Shaping a nanobody to fit a Streptomyces anti-sigma factor antagonist

How does a binder cover an oily patch that has charged residues at its edge? On the anti-sigma factor antagonist from Streptomyces, the site is mostly helical, with leucines and valines lying beside arginines and the backbone of short loops. Burying the hydrocarbon is favorable, but any polar group that loses its water needs a new partner.

All structures and binding outcomes here are computed predictions, and none is measured in an experiment.

Target sequence: MTADEELDTSRPAPSVLAPAGELDMDSIGPLTAEIETALARHNSVVLDASNISFGDSMFLRLVLSTHNQGDLRIAAPSPAVTRLFRVVGADTVLRIYPTLNDALAA

Starting nanobody: EVQLVESGGGLVQPGGSLRLSCAASGFTGSNNPMSWVRQAPGKGLEWIGRIVVDIIFIYNPSLKSLVTISRDNSKNTLYLQMNSLRAEDTATYYCARYDLIYYGGSLTTKEYWGQGTTVTVSS

The predicted pose of the binder on its target:
């Protein structure tokens, strides 16, 4: 009777994913799988991007495809992620919040 | 060496439709952003729209109902479909591409532009 038995069915709160480090072709797989699971369960995901130090076009593709599929909220993007989004214009379409609490309250 | 070549311009009657092409060569298969921009005679540049990773299309709100951007990755070609053309759509149409360049974790961009293709909307 531990937290492990409170998986996705015991809490109606949105799925919060907090990947860390560099996200590119070699490392994007685990986040991709977690997002697919979150979308299948709740059609929503909150991405805490505060610990993402680097993202390339694979990261952009994952984020933007998730946005098109369901309710994606980006919380507290790191400076690197913020710059990436601004350069390509993704910040004009994504739902971005300064803190995790703001994203959860949305 | 990288190159962007626009084509498909020409004379078209008001109310007509036209599809412009931008053939990209020398680029890798990355999904860097690409844009369409136009310049009417005697006016400044007017942004039309942008495609990001072939998933998000961002349009100038004043032109959104008139244009559609698409891309064929097998031909490495960006398209601009224009409908219900008006005299004020007479312009030179350019495509542009942004390559994302990382220096030790820092992001900069390099812009590439084509030479343009001219569209004239006239009776």
């Amino acid at each position: 009777m531990t937290a492990d038995e409170e998986l996705d069915t015991s809490r109606p709160a949105p799925s919060v994913l907090a990947p860390a480090g560099e996200l590119d072709m070699d490392s994007i797989g685990p986040l991709t799988a977690e997002i697919e699971t979150a979308l299948a369960r709740h059609n929503s995901v909150v991405l805490d991007a505060s610990n993402i130090s680097f993202g390339d076009s694979m990261f952009l593709r994952l984020v933007l495809s998730t946005h098109n599929q369901g309710d994606l909220r980006i919380a507290a993007p790191s400076p690197a992620v913020t710059r990436l989004f601004r350069v390509v214009g993704a910040d004009t379409v994504l739902r971005i919040y300064p803190t995790l609490n703001d994203a959860l309250a949305a | 060496e990288v190159q962007l070549v626009e084509s498909g311009g020409g004379l078209v009657q008001p109310g007509g439709s036209l599809r412009l092409s931008c053939a990209a060569s020398g680029f890798t298969g990355s999904n860097n952003p690409m844009s369409w921009v136009r310049q009417a005679p005697g006016k400044g540049l007017e942004w039309i729209g942008r495609i990001v990773v072939d998933i998000i299309f961002i349009y100038n709100p004043s032109l959104k109902s008139l244009v559609t951007i698409s891309r064929d990755n097998s031909k490495n070609t960006l398209y601009l479909q224009m409908n219900s053309l008006r005299a004020e759509d007479t312009a030179t149409y350019y495509c542009a591409r942004y390559d994302l360049i990382y220096y030790g974790g820092s992001l900069t961009t390099k812009e590439y532009w084509g030479q343009g293709t001219t569209v004239t909307v006239s009776s």

Residues are numbered sequentially along each chain, not by an antibody scheme, and the nanobody's binding loops are CDR1, CDR2 and CDR3. Each variant is made from the working design, the best so far, and compared with it.

What does R50Y do in CDR2?

Prediction: It comes out behind. The binder's Arg50 only grazes the target's Val87, Val88 and Gly89, and with tyrosine there the nanobody cannot be placed reliably. A rigid ring may fit less easily than a flexible chain, but there are no dependable new contacts to check.

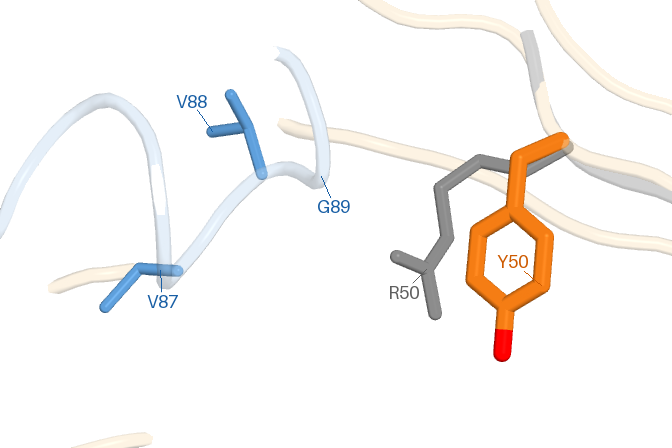
R50Y is laid onto the earlier design's pose near target Val87, Val88 and Gly89, with the old side chain gray, the new one orange and target residues blue. Throughout, dashed lines are the polar contacts of just the one model drawn; the text counts only contacts that most of the models share.

How does T109I fare in CDR3?

Prediction: This variant falls behind. The binder's Thr109 makes only glancing contact with the target's Val87. Isoleucine replaces its hydroxyl with more hydrocarbon, but the modelled complex is too uncertain to show why that hurts.

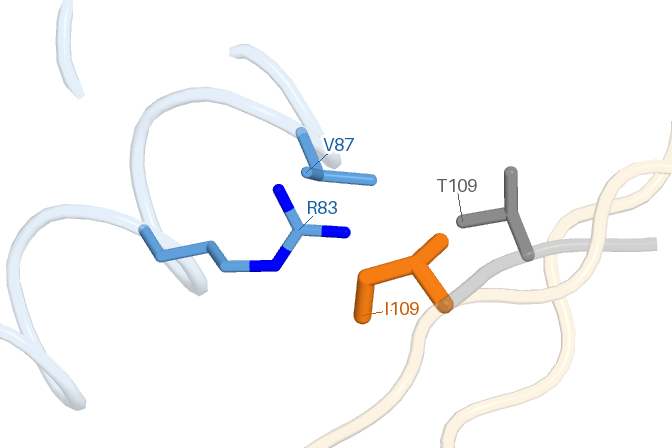
T109I is shown beside target Arg83 and Val87.

What happens when R50N and I55W are made together in CDR2?

Prediction: The pair comes out behind. Beforehand, the binder's Arg50 skims the target around Val88, while Ile55 rests against target Arg61, Leu64 and Ser65 and hydrogen bonds through its backbone to Asn68. The variant has no trustworthy placement, and neither substitution can be blamed alone.

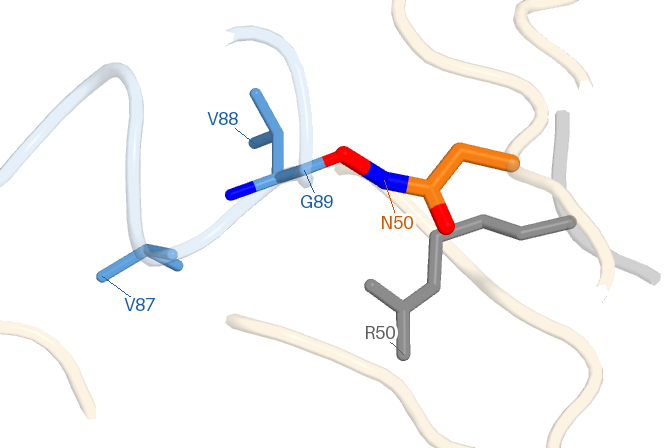
R50N is shown with target Val87, Val88 and Gly89.

What comes of L107Y in CDR3?

Prediction: It finishes about level and is not kept. The binder's Leu107 lies against target Arg83, Leu84 and Val87. Tyrosine gives up Val87, reaches Phe54 and Ala80, and hydrogen bonds to the backbone of Gly55. The binder's Tyr102 loses its own bond to that backbone, so the gains and losses may cancel.

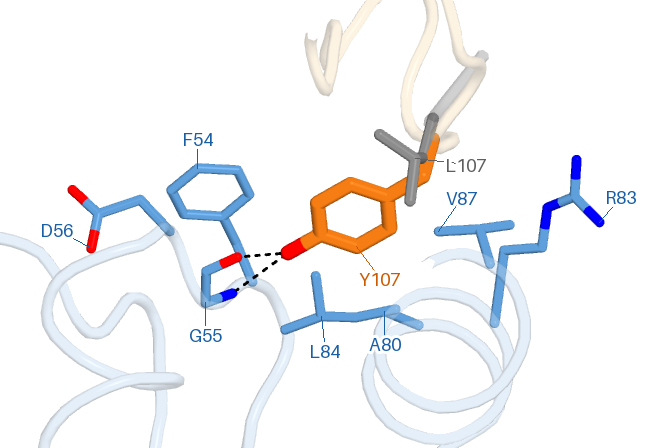
L107Y is shown among target Phe54, Gly55, Ala80, Arg83, Leu84 and Val87.

And L100V, in the same loop?

Prediction: The variant ends up behind. The binder's Leu100 meets the target's Val88. Valine is a carbon shorter and may not reach as well, though the variant's position is too uncertain to confirm this.

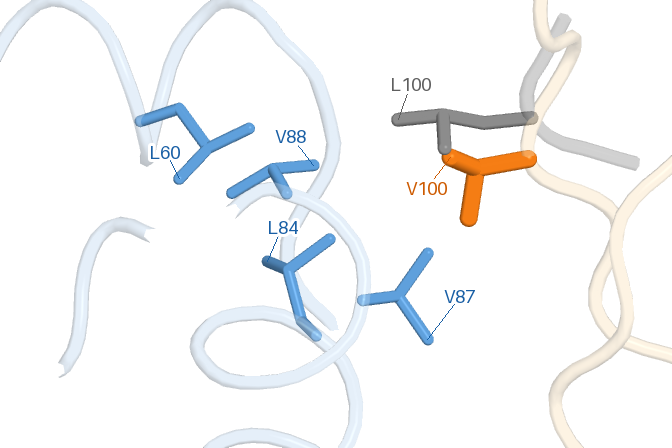
L100V is shown with target Leu60, Leu84, Val87 and Val88.

What does I56L change in CDR2?

Prediction: It comes out far ahead and becomes the working design. The binder's Ile56 touches target Leu64 and Val93, and leucine keeps both while adding Ala90. The side chains are isomers, so moving the branch outward probably improves the fit to this nonpolar patch. Elsewhere, binder Asn31 meets target Ser57, and binder Val53 leaves target Leu64.

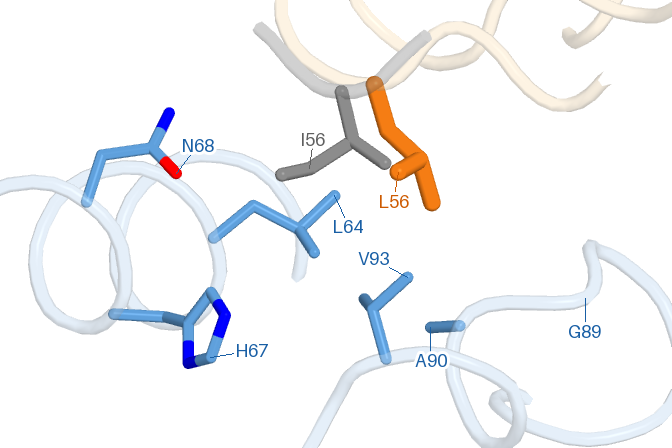
I56L is shown near target Leu64, Ala90 and Val93.

How does V52I, also in CDR2, compare?

Prediction: It lands behind the new working design. The binder's Val52 contacts target Val88, and isoleucine extends to Leu60 and Leu64 as well. Those added contacts do not explain the result, although the extra bulk could crowd the loop.

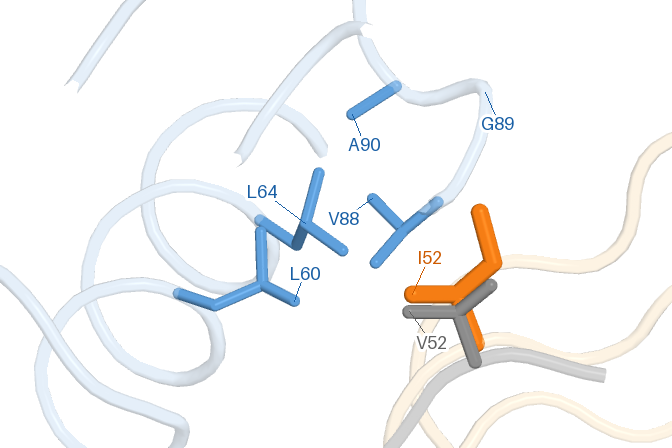
V52I is shown with target Leu60, Leu64 and Val88.

What about V53Y, one position along?

Prediction: The two designs are about even, so valine stays. Binder Val53 touches target Arg61 and bonds to it through its backbone. Tyrosine keeps the touch, loses the bond and adds Leu60. Binder Ile55 gains a backbone bond to target Asn68, while binder Asn31 leaves target Ser57. The binder's Tyr102 moves its hydrogen bond from the target's Gly55 backbone to that of Ser57 and meets Leu84, all for no clear net gain.

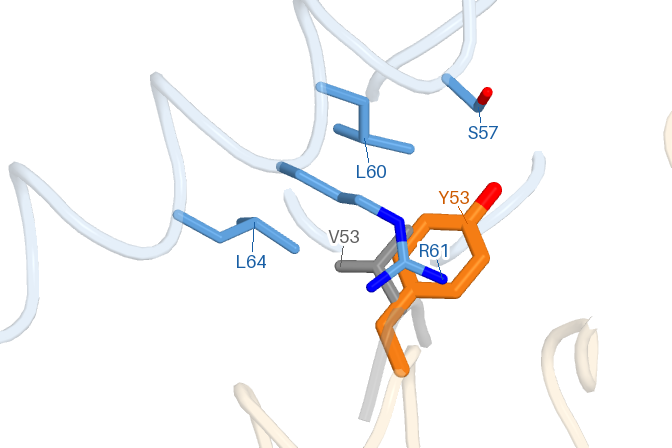
V53Y is shown beside target Leu60 and Arg61.

What happens with R50H in CDR2?

Prediction: It comes out level, and arginine is retained. In the current working design, binder Arg50 hydrogen bonds to the backbone of target Val88. Histidine makes the same bond, which may be why it can stand in. Binder Leu107 also picks up target Val87.

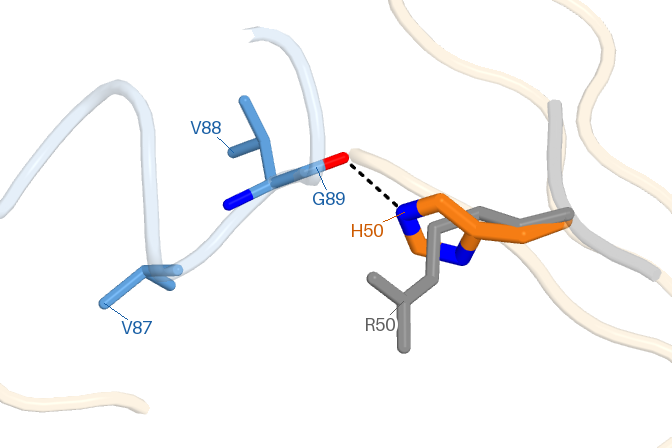
R50H is shown next to target Val87, Val88 and Gly89.

How do V53L and I58F fare together in CDR2?

Prediction: They come out behind. Binder Leu53 touches target Leu60 and Arg61 but lacks valine's backbone bond to Arg61. Binder Phe58 sits against target Gly89, as isoleucine does. The binder also loses Asn31's contact with target Ser57 and Arg50's bond to target Val88. Either substitution, or both, could be responsible.

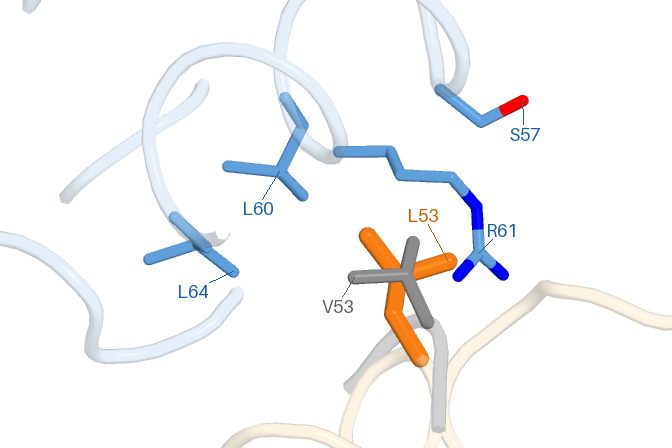
V53L is shown with target Ser57, Leu60, Arg61 and Leu64.

What does T108D do in CDR3?

Prediction: The standing is essentially unchanged, and threonine stays. Binder Thr108 just brushes target Arg83. Aspartate could in principle pair with that arginine, but it forms no lasting contact with the target. Binder Leu107 gains target Val87, and binder Asn31 loses target Ser57.

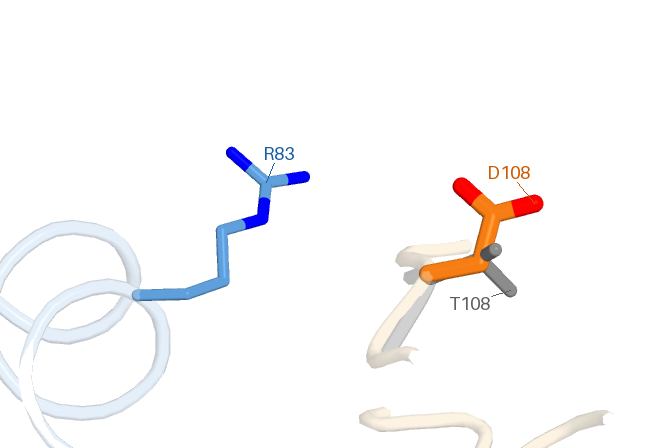
T108D is shown near target Arg83.

How does N31Y fare in CDR1?

Prediction: It runs level with the working design and is set aside. Binder Asn31 touches target Ser57 and hydrogen bonds to Arg61. Tyrosine lies against both without that bond, and binder Leu107 gains target Val87. Added surface contact may offset the lost polar one.

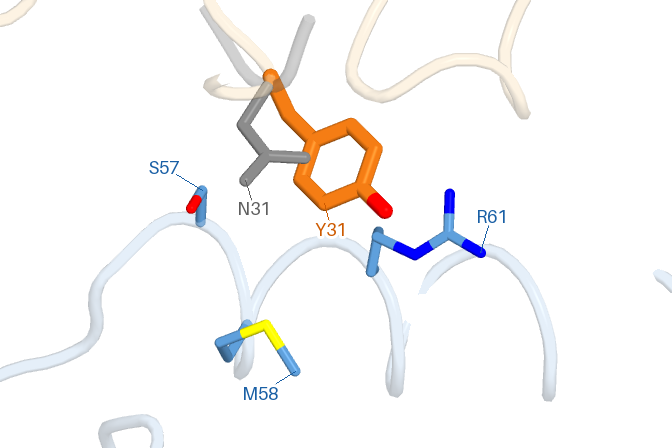
N31Y is shown with target Ser57, Met58 and Arg61.

What follows from combining V53L in CDR2 with Y102F in CDR3?

Prediction: This pair comes out ahead, and both substitutions are carried forward. Binder Tyr102 touches target Phe54 and bonds to the Gly55 backbone. Phenylalanine lacks the hydroxyl for that bond but nestles among Phe54, Asp56, Ser57 and Leu84. Binder Leu53 again adds target Leu60 and gives up the backbone bond to Arg61.

Elsewhere, binder Ile55 gains a backbone bond to target Asn68, while binder Asn31 and Leu107 lose their packing against target Ser57 and Arg83, respectively. The ring may settle better without its hydroxyl, but neither substitution is tested alone, so the credit belongs to the pair.

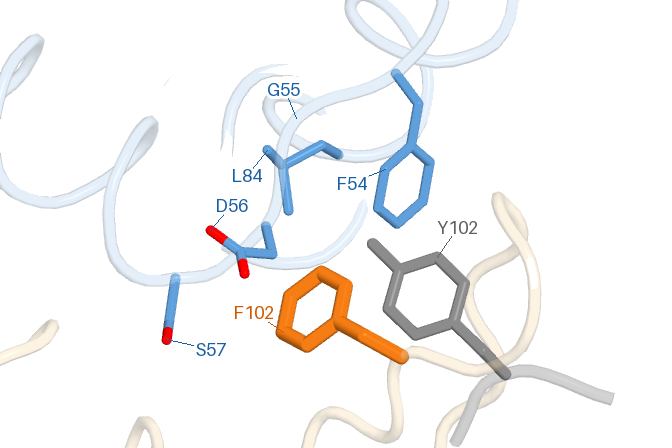
Y102F is shown with the old binder laid onto the new pose, among target Phe54, Gly55, Asp56, Ser57 and Leu84.

What is the effect of I55D in CDR2?

Prediction: The variant falls far behind. Binder Ile55 leans on target Arg61 and Leu64 and bonds through its backbone to Asn68. Aspartate holds no stable contact, even with an arginine nearby, probably because its charge is costly to bury beside leucine. Binder Val52 and Leu56 also lose target Leu64 and Ala90, respectively, though binder Leu107 gains target Val87.

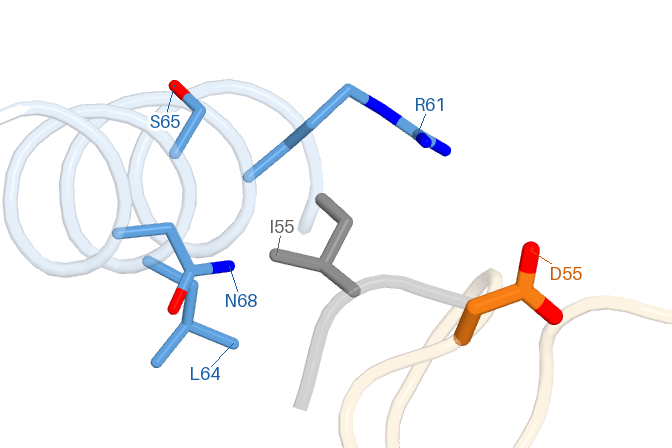
I55D is shown with target Arg61, Leu64, Ser65 and Asn68.

And I55T, at the same position?

Prediction: It comes out behind. Binder Thr55 keeps the contact with target Leu64 and the backbone bond to Asn68, but loses Arg61. Threonine is branched like isoleucine, yet shorter and more polar. Together with the aspartate result, this suggests that the position needs nonpolar bulk.

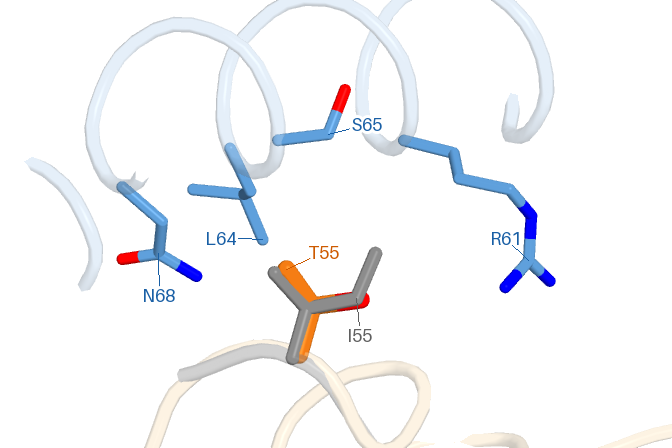
I55T is shown beside target Arg61, Leu64, Ser65 and Asn68.

What does P33V do in CDR1?

Prediction: It moves far ahead and becomes the working design. Binder Val33 touches target Val88 just as proline does, so the visible gains lie elsewhere. Binder Ser30 now hydrogen bonds to target Arg61 through both backbone and side chain, and binder Asn31 bonds to target Ser57. Removing proline's ring may free the loop to reach these partners. In exchange, binder Arg50 loses its bond to target Val88, and binder Thr109 leaves target Val87.

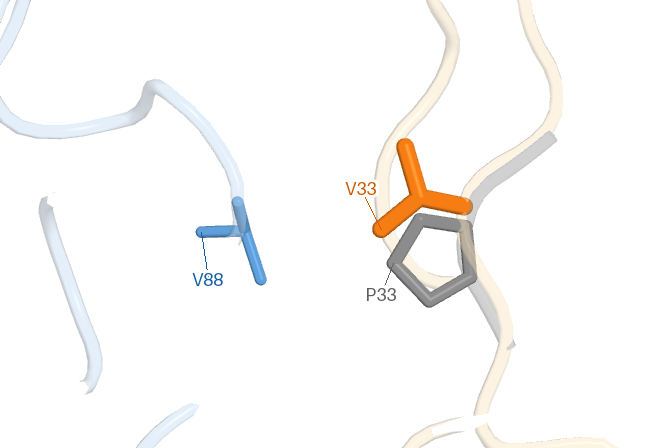
P33V is shown against target Val88.

How does L53W compare in CDR2?

Prediction: It comes out far behind. Binder Leu53 contacts target Leu60 and Arg61, and tryptophan spreads onto Ser57 and Leu64 too. However, the binder's Ser30 and Asn31 lose their hydrogen bonds to target Arg61. Tyrosine is tolerated here in an earlier design without the Ser30 bonds, so the likely problem is a still larger ring disturbing this network.

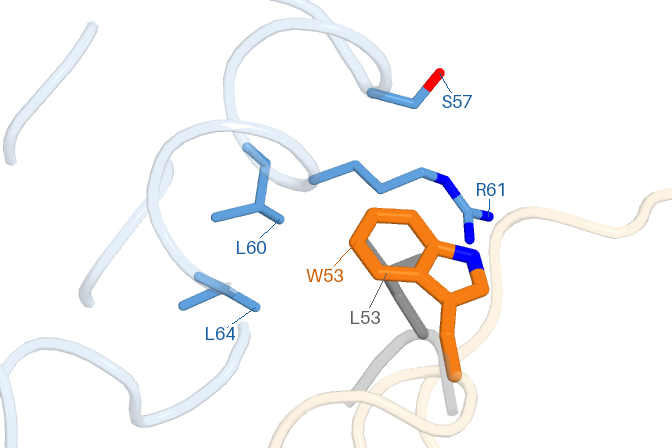
L53W is shown among target Ser57, Leu60, Arg61 and Leu64.

The best design overall carries P33V, V53L, I56L and Y102F. It comes out far ahead of the start in the prediction, with a confidently modelled interface.

Final nanobody: EVQLVESGGGLVQPGGSLRLSCAASGFTGSNNVMSWVRQAPGKGLEWIGRIVLDILFIYNPSLKSLVTISRDNSKNTLYLQMNSLRAEDTATYYCARYDLIFYGGSLTTKEYWGQGTTVTVSS

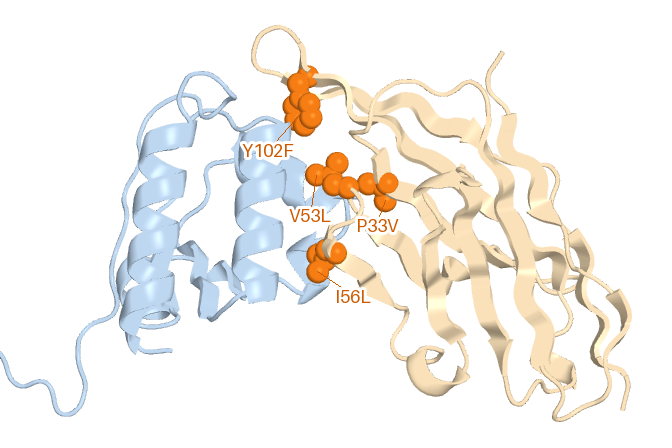
The whole final complex is shown with the target pale blue, the binder pale orange and the side chains that differ from the start as orange spheres.

The predictions favor medium-sized aliphatic side chains over this target's nonpolar patch. The binder's Val52, Leu53, Ile55, Leu56 and Ile58 together cover target Leu60, Leu64, Val88, Gly89, Ala90 and Val93, with leucine much preferred to isoleucine at position 56. In CDR3, Leu100 meets target Val88, Leu107 covers target Leu84 and Val87, and Phe102, favored in combination with Leu53, sets an aromatic ring against target Phe54.

At the polar edge, they favor hydrogen bonds from the binder's small Ser30 and Asn31 to the target's Arg61 and Ser57, with valine in place of proline at binder position 33. They weigh against aspartate or threonine at binder position 55, tryptophan at 53, tyrosine at 50, isoleucine at 52 or 109, and valine at 100. Touching more of the target is not enough in these models, which favor a snug nonpolar fit that leaves the target's Arg61 its hydrogen bonding partners.